# Minibinder variants against a glutathione transferase

The target was a glutathione transferase from Alphaproteobacteria.

Target sequence: MKLYTAAFAPNPERVRMFLREKGVDDLEMVEMNIMEREHKSDDYRALSPFAQIPALELDDGRVLTESRAICRYLEGVYPEPNLFGVGYEETAFIEMWDRRVEFMFLLPLAWWIRHGHPAFTAIEKQIAELAPRGEKSFRFFAKWLDGELTSRDFVAGNRFTIADITAMASVGFARVAKWKPDADELPNLLAWRARMLARPCGQKG

Starting binder: MTLEEYLKIAEKMPNEYIMEFFQIAVAQDGIDPKDILKSLDQLSPAKAQVVKNAAEMFKDLMAED

The two are predicted to dock like this:
Amino acid sequence: MKLYTAAFAPNPERVRMFLREKGVDDLEMVEMNIMEREHKSDDYRALSPFAQIPALELDDGRVLTESRAICRYLEGVYPEPNLFGVGYEETAFIEMWDRRVEFMFLLPLAWWIRHGHPAFTAIEKQIAELAPRGEKSFRFFAKWLDGELTSRDFVAGNRFTIADITAMASVGFARVAKWKPDADELPNLLAWRARMLARPCGQKG
Amino acid sequence: MTLEEYLKIAEKMPNEYIMEFFQIAVAQDGIDPKDILKSLDQLSPAKAQVVKNAAEMFKDLMAED
């Protein structure tokens, strides 16, 4: 298998965090960049028709895209530690929280950054109204999540799961907006982030 | 590639490639975003602003808590 990945982007980082938590160090990685993408674009588009990163090329030549789907496939290949749940109830609640984080935290954050941050002016047709709406939704979910963490240590329950990885990738990317959990406003989310930074998913590289 | 080489190429590069180009500089060649920010006077004013915006983003992504 080969993982096509890129530094500094939240979706590729989600897969790398997942692999670090699995203790996987033998998966071949292909770092994609503008220079290599230009020279290899026809080859990469044959693998990933939407030119999306990350992508997982399987041994039989099939290609899996969507960072969350890649993590689910890798859960089957590397089952320990379990990150997606055991039994129908735990699995459903982990899925619920991971989807909440994806659509109510990471997606609004992407609007805030891509439509509001100057670094994206050359590559994004920025819609000025999307940035403040993304910011508002992101901050609302951060506050809601802080409240949930009053009674538990992890996003989806009492143990580390894929939902924590999605949230950690989101908080990491939020640094581009110069946002991090405020100690007075979001004390539980700040404490949660410190716990995540102490884990393999919080280690560089 | 050195930072000086990146800056020379960046001056002639279309703006839409600048972010990913300096992603290479930072992620693969280990160039510190702060050194990019200190070197903006090697670029025309218009290009310097585009490079500054990208380097500030990478600085923020790499900042320690």

All structures and effects on binding described here were predicted by computation, and none was measured.

## Trial 1: Gln28→Ser

Gln28, on binder helix 2, grazed target Glu31 and Asn33. With serine there, the design scored below the start and was dropped. It could not be placed reliably on the target, so no contacts explained the loss.

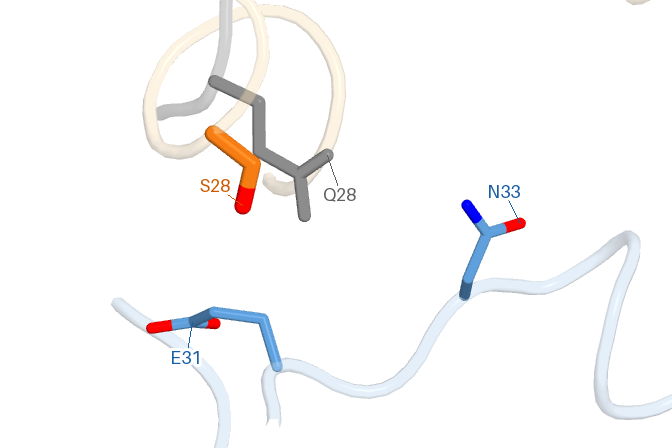
Gln28→Ser near target Glu31 and Asn33, with the old side chain gray, the new one orange and target residues blue. Only one of the repeated predictions is pictured each time, with dashes for its possible hydrogen bonds; only those that persist from model to model count as bonds in the text.

## Trial 2: Asn15→Asp and Asn53→His

Binder Asn15, on helix 2, brushed target Ala122, while Asn53, on helix 4, rested against target Pro118 and Ala119. The variant was less likely to bind than the start, by the model. Its placement was uncertain, and neither mutation could be blamed alone.

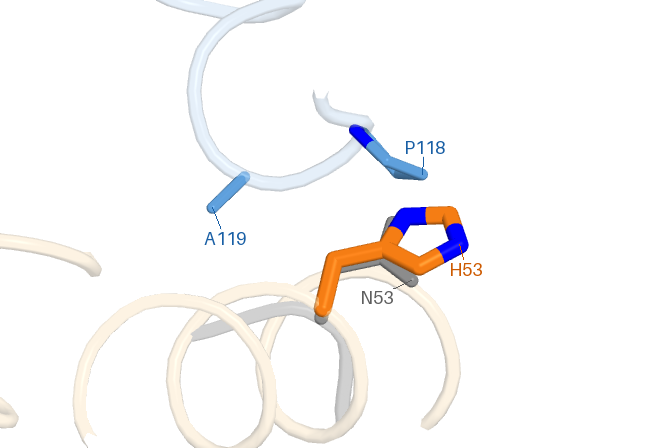
Asn53→His near target Pro118 and Ala119, with the variant overlaid on the earlier design's pose.

## Trial 3: Asn53→Leu and Asp60→Trp

On binder helix 4, Asn53 met target Pro118 and Ala119, and Asp60 formed a salt bridge with target Lys178. The pair scored below the start, which remained the best design so far. No dependable complex emerged to show why.

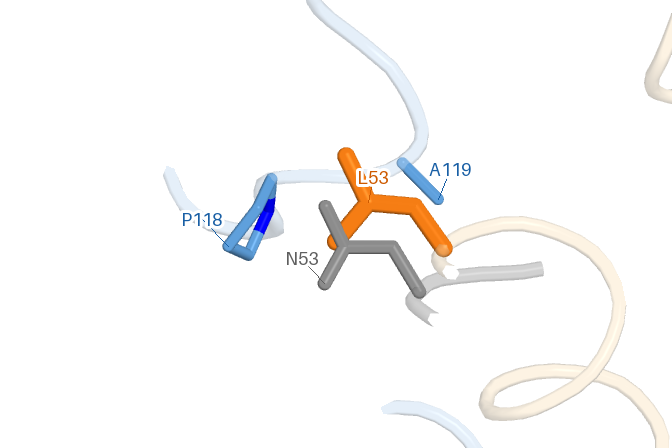
Asn53→Leu beside target Pro118 and Ala119.

## Trial 4: Met57→Leu and Leu61→Met

Met57, on binder helix 4, lay against target His117, Ala119, Phe120 and Val176. One turn along, Leu61 touched target Phe8 and Val176 and made a backbone hydrogen bond to Arg175. The swap scored about level with the start and was not kept. Leu57 held the same partners, while Met61 added target Phe173 and lost the hydrogen bond. This largely nonpolar surface seemed to accept either arrangement of similarly sized side chains.

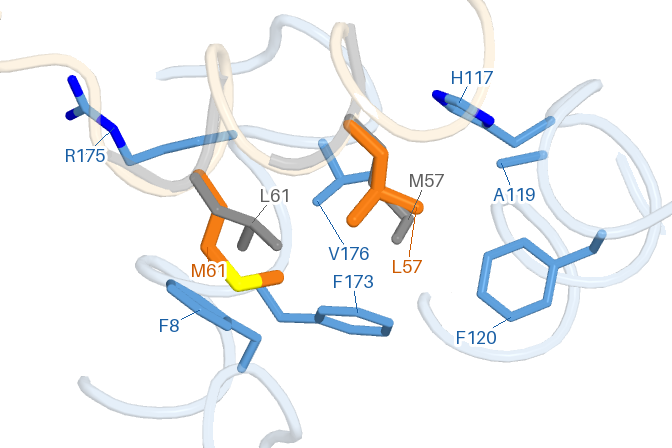
Met57→Leu and Leu61→Met among target Phe8, His117, Ala119, Phe120, Phe173, Arg175 and Val176.

## Trial 5: Ala54→Val

Ala54, on binder helix 4, made only glancing contact with target Ala119. By the model, the valine variant was more likely to bind, and it became the best design so far. Val54 touched Ala119 just as lightly, leaving the gain unexplained by contacts.

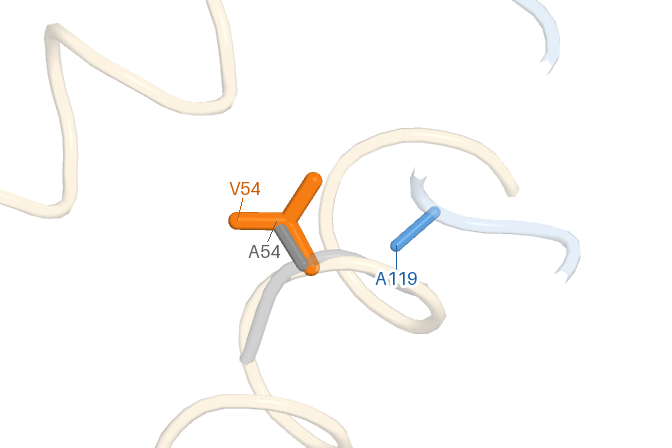
Ala54→Val beside target Ala119.

## Trial 6: Gln28→Lys and Met57→Phe

Binder Gln28 skimmed target Glu31 and Asn33, and binder Met57 sat against target His117, Ala119, Phe120 and Val176. Together the mutations scored above the best design so far, and both were carried forward. Lys28 had no stable partner. Phe57 kept all of methionine's contacts and also reached target Phe173, while binder Leu61 gained a backbone hydrogen bond to target Arg175. The ring plausibly filled this aromatic patch better, though its effect was not isolated.

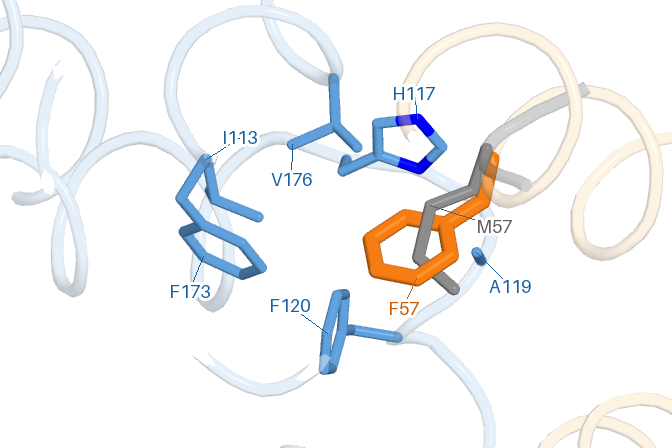
Met57→Phe among target Ile113, His117, Ala119, Phe120, Phe173 and Val176.

## Trial 7: Tyr17→Asn and Val54→Pro

In the best design so far, Tyr17 on helix 2 leaned on target Met35, and Val54 on helix 4 grazed target Ala119. This variant scored far below that design and was discarded. It had no reliable bound position. Proline lacks a backbone amide hydrogen and may have disrupted helix 4, but this trial could not separate that from the loss of tyrosine.

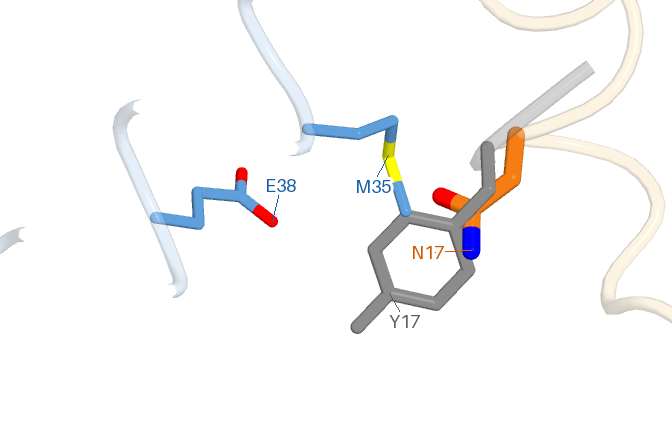
Tyr17→Asn near target Met35 and Glu38, with the variant overlaid on the earlier design's pose.

## Trial 8: Gln23→Arg

Gln23, on binder helix 2, hydrogen-bonded to the backbone of target Ala7. Arginine made the design more likely to bind, by the model, and was kept. Arg23 lay against target Ala6, formed a salt bridge with Glu31 and hydrogen-bonded to the Met32 backbone. Binder Lys28 also settled against Glu31. Arginine's length and positive charge probably let it engage both an acidic side chain and a backbone carbonyl.

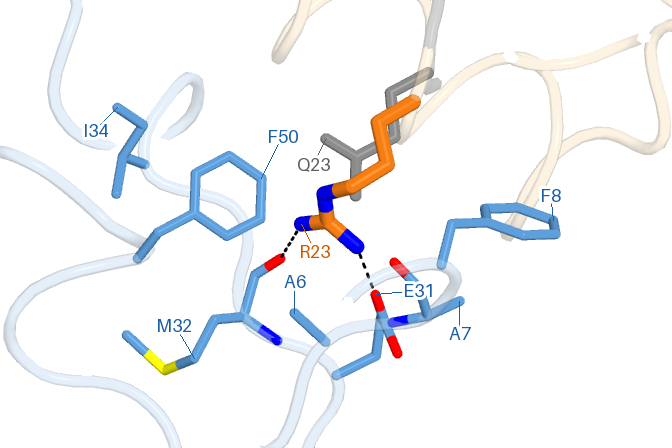
Gln23→Arg among target Ala6, Ala7, Phe8, Glu31 and Met32.

## Trial 9: Met13→Phe and Asn53→Met

Met13, in a binder loop, touched target Met35, and binder Asn53 touched target Pro118. The result scored below the best design so far and was set aside. Phe13 added target Ile34 and Met53 added target Ala119, but binder Glu20 lost contact with Met35. The rigid ring may have disturbed packing around that target loop, although either mutation could have been responsible.

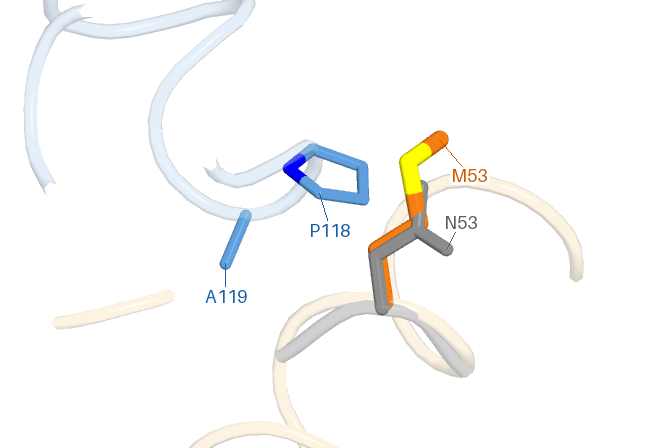
Asn53→Met beside target Pro118 and Ala119.

## Trial 10: Phe21→Leu and Met62→Leu

Binder Phe21, on helix 2, contacted target Met35, and Met62, on helix 4, contacted target Phe8. The double leucine variant scored above the best design so far and replaced it. Each leucine kept the old partner, but other contacts shifted. Binder Ile9 reached target Met35, and binder Lys28 and Asp65 formed salt bridges with target Glu36 and Arg175, respectively. Binder Glu20 and Lys28 left target Met35 and Glu31, and binder Leu61 lost its hydrogen bond. The compact leucines perhaps let the binder seat more favorably, with neither earning the credit alone.

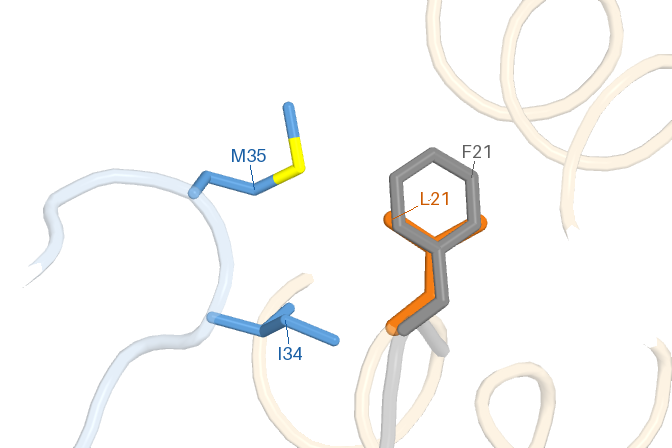
Phe21→Leu beside target Ile34 and Met35.

## Trial 11: Arg23→Gln

Binder Arg23, which engaged target Ala6, Glu31 and Met32, was returned to glutamine. The model rated this design less likely to bind, so arginine stayed. Gln23 touched only target Phe8, and binder Ile9 lost target Met35. This supported the inference that arginine's salt bridge and backbone hydrogen bond mattered.

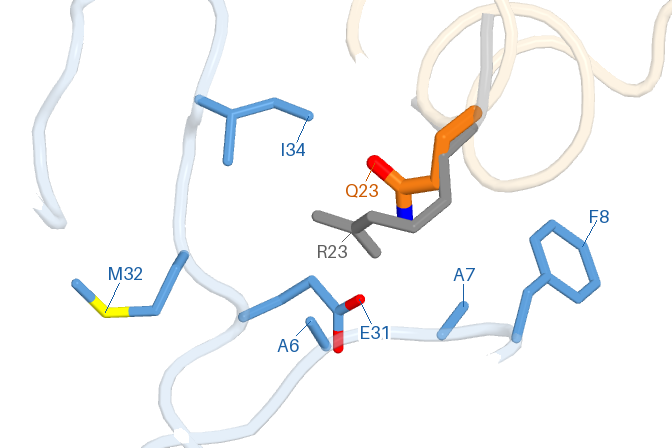
Arg23→Gln among target Ala6, Ala7, Phe8, Glu31, Met32 and Ile34.

## Trial 12: Met19→Leu and Asp60→Trp

Met19, on binder helix 2, covered target Ala119, Phe120 and Ile123, while binder Asp60 paired with target Lys178. Predicted binding was about unchanged, and neither mutation was adopted. Leu19 gave up Ala119, and Trp60 lay against Lys178 without a salt bridge. That bridge therefore appeared dispensable in this design.

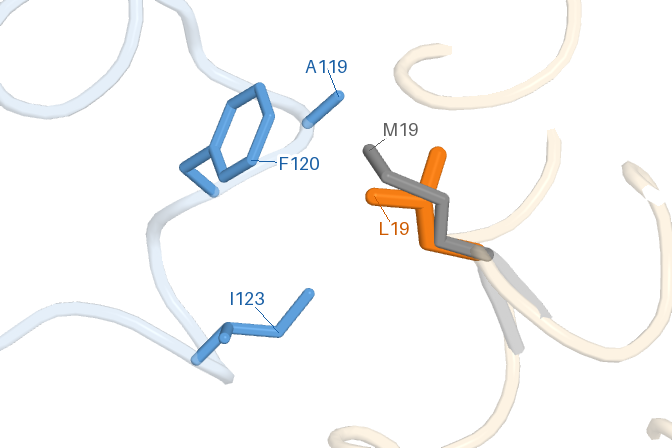
Met19→Leu beside target Ala119, Phe120 and Ile123.

## Trial 13: Ala27→Ser

Ala27, on binder helix 2, sat against target Phe8. Serine scored on a par with the best design so far, and alanine was retained. Ser27 made the same contact, suggesting that its hydroxyl fitted but added nothing useful.

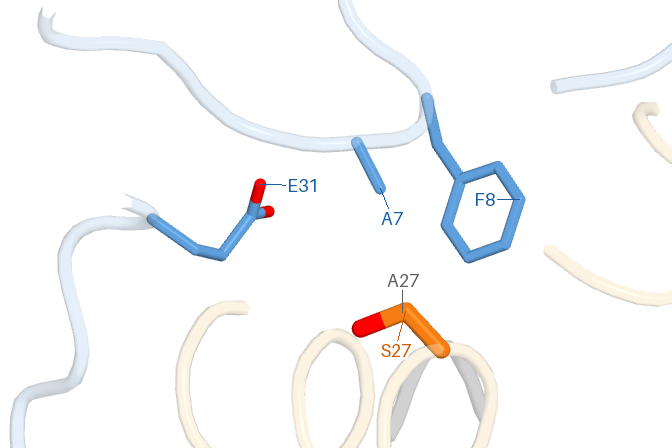
Ala27→Ser near target Ala7, Phe8 and Glu31.

## Trial 14: Asn53→Trp

Binder Asn53 rested on target Pro118 and Ala119. With tryptophan, the design was about as likely to bind, by the model, and it was not kept. Trp53 had the same partners, while binder Asp60 lost its packing against target Lys178. Bulk at position 53 thus seemed an unlikely sole cause of the earlier losses involving that site.

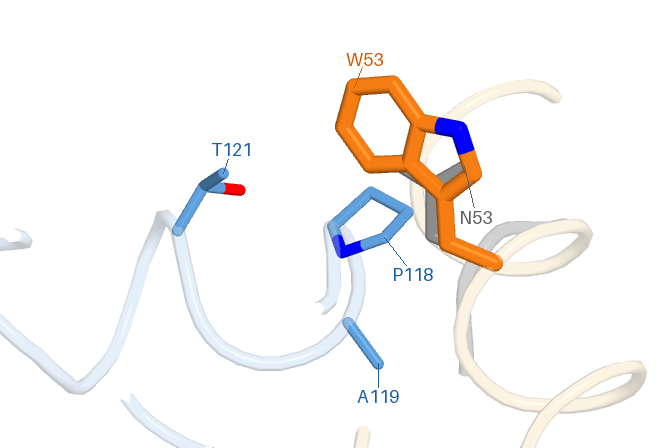
Asn53→Trp beside target Pro118, Ala119 and Thr121.

## Trial 15: Tyr17→Asn and Ala46→Asp

Binder Tyr17 now lay on target Ile34, and Ala46, on binder helix 4, had no lasting target contact. The pair scored about level with the best design so far and was not carried forward. Asn17 still touched Ile34, and Asp46 found no partner. Binder Leu61 regained its hydrogen bond to target Arg175, while binder Ile9 lost target Met35. Tolerance of Asn17 pointed to proline as the likelier problem in trial 7, although the surrounding sequence differed.

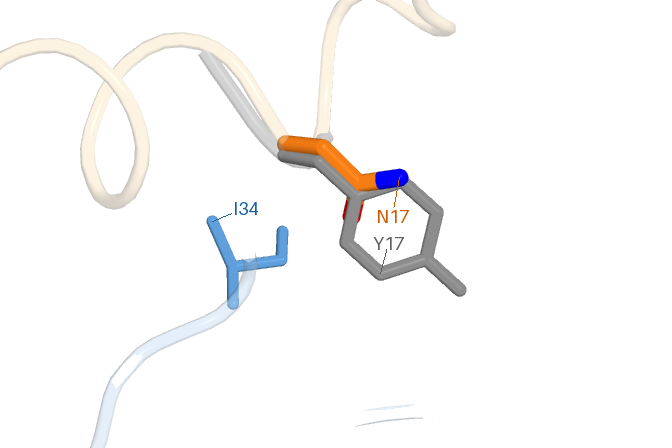
Tyr17→Asn beside target Ile34.

## Trial 16: Phe57→Trp and Glu64→Asp

Binder Phe57 nestled among target His117, Ala119, Phe120, Phe173 and Val176, and Glu64, in the binder's tail, brushed target Arg175. The variant scored below the best design so far. Trp57 reached target Ile113 but lost Phe173, while Asp64 still only brushed Arg175. Tryptophan may have been too large to sit as phenylalanine did, though Asp64 could also have contributed.

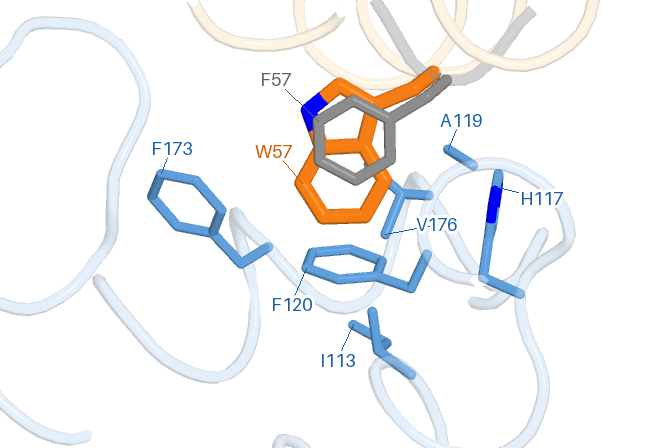
Phe57→Trp among target Ile113, His117, Ala119, Phe120, Phe173 and Val176.

## The resulting design

The best design overall came from trial 10 and scored far above the start. It carried Phe21→Leu, Gln23→Arg, Gln28→Lys, Ala54→Val, Met57→Phe and Met62→Leu, and its interface was predicted with confidence.

Final binder: MTLEEYLKIAEKMPNEYIMELFRIAVAKDGIDPKDILKSLDQLSPAKAQVVKNVAEFFKDLLAED

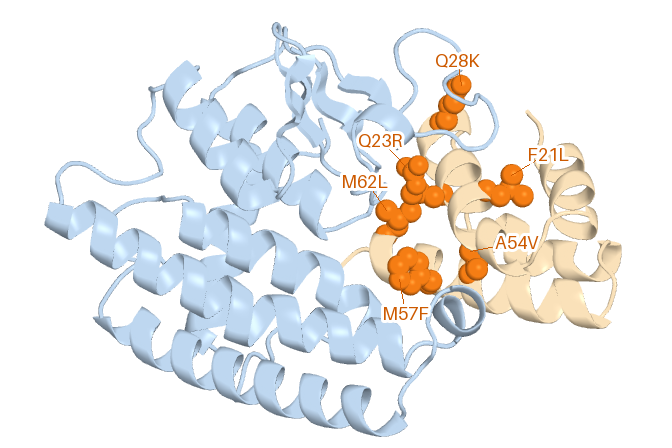
The whole final complex, with the target pale blue, the binder pale orange and side chains that differ from the start as orange spheres.

## What this target wanted from a binder

The predictions favored a nonpolar face on binder helices 2 and 4. Binder Val26, Ala27, Phe58, Leu61 and Leu62 surrounded target Phe8. Phenylalanine at binder position 57 suited the patch around target Phe120, Phe173 and Val176, with binder Met19 covering target Phe120 and Ile123. Binder Ile9, Tyr17 and Leu21 met the target loop at Ile34 and Met35.

Around this face, the predictions favored complementary charges. The clearest case was binder Arg23 against target Glu31, tested alone in both directions. The salt bridges from binder Lys28 to target Glu36 and from binder Asp65 to target Arg175 and Arg193 were never isolated. Valine was preferred to alanine at binder position 54, while positions 17, 19, 27, 53 and 60 each tolerated a mutation in at least one setting.

The predictions disfavored giving up binder Arg23 or placing serine at position 28. On the weaker evidence of paired mutations, they also argued against proline at 54 and tryptophan at 57.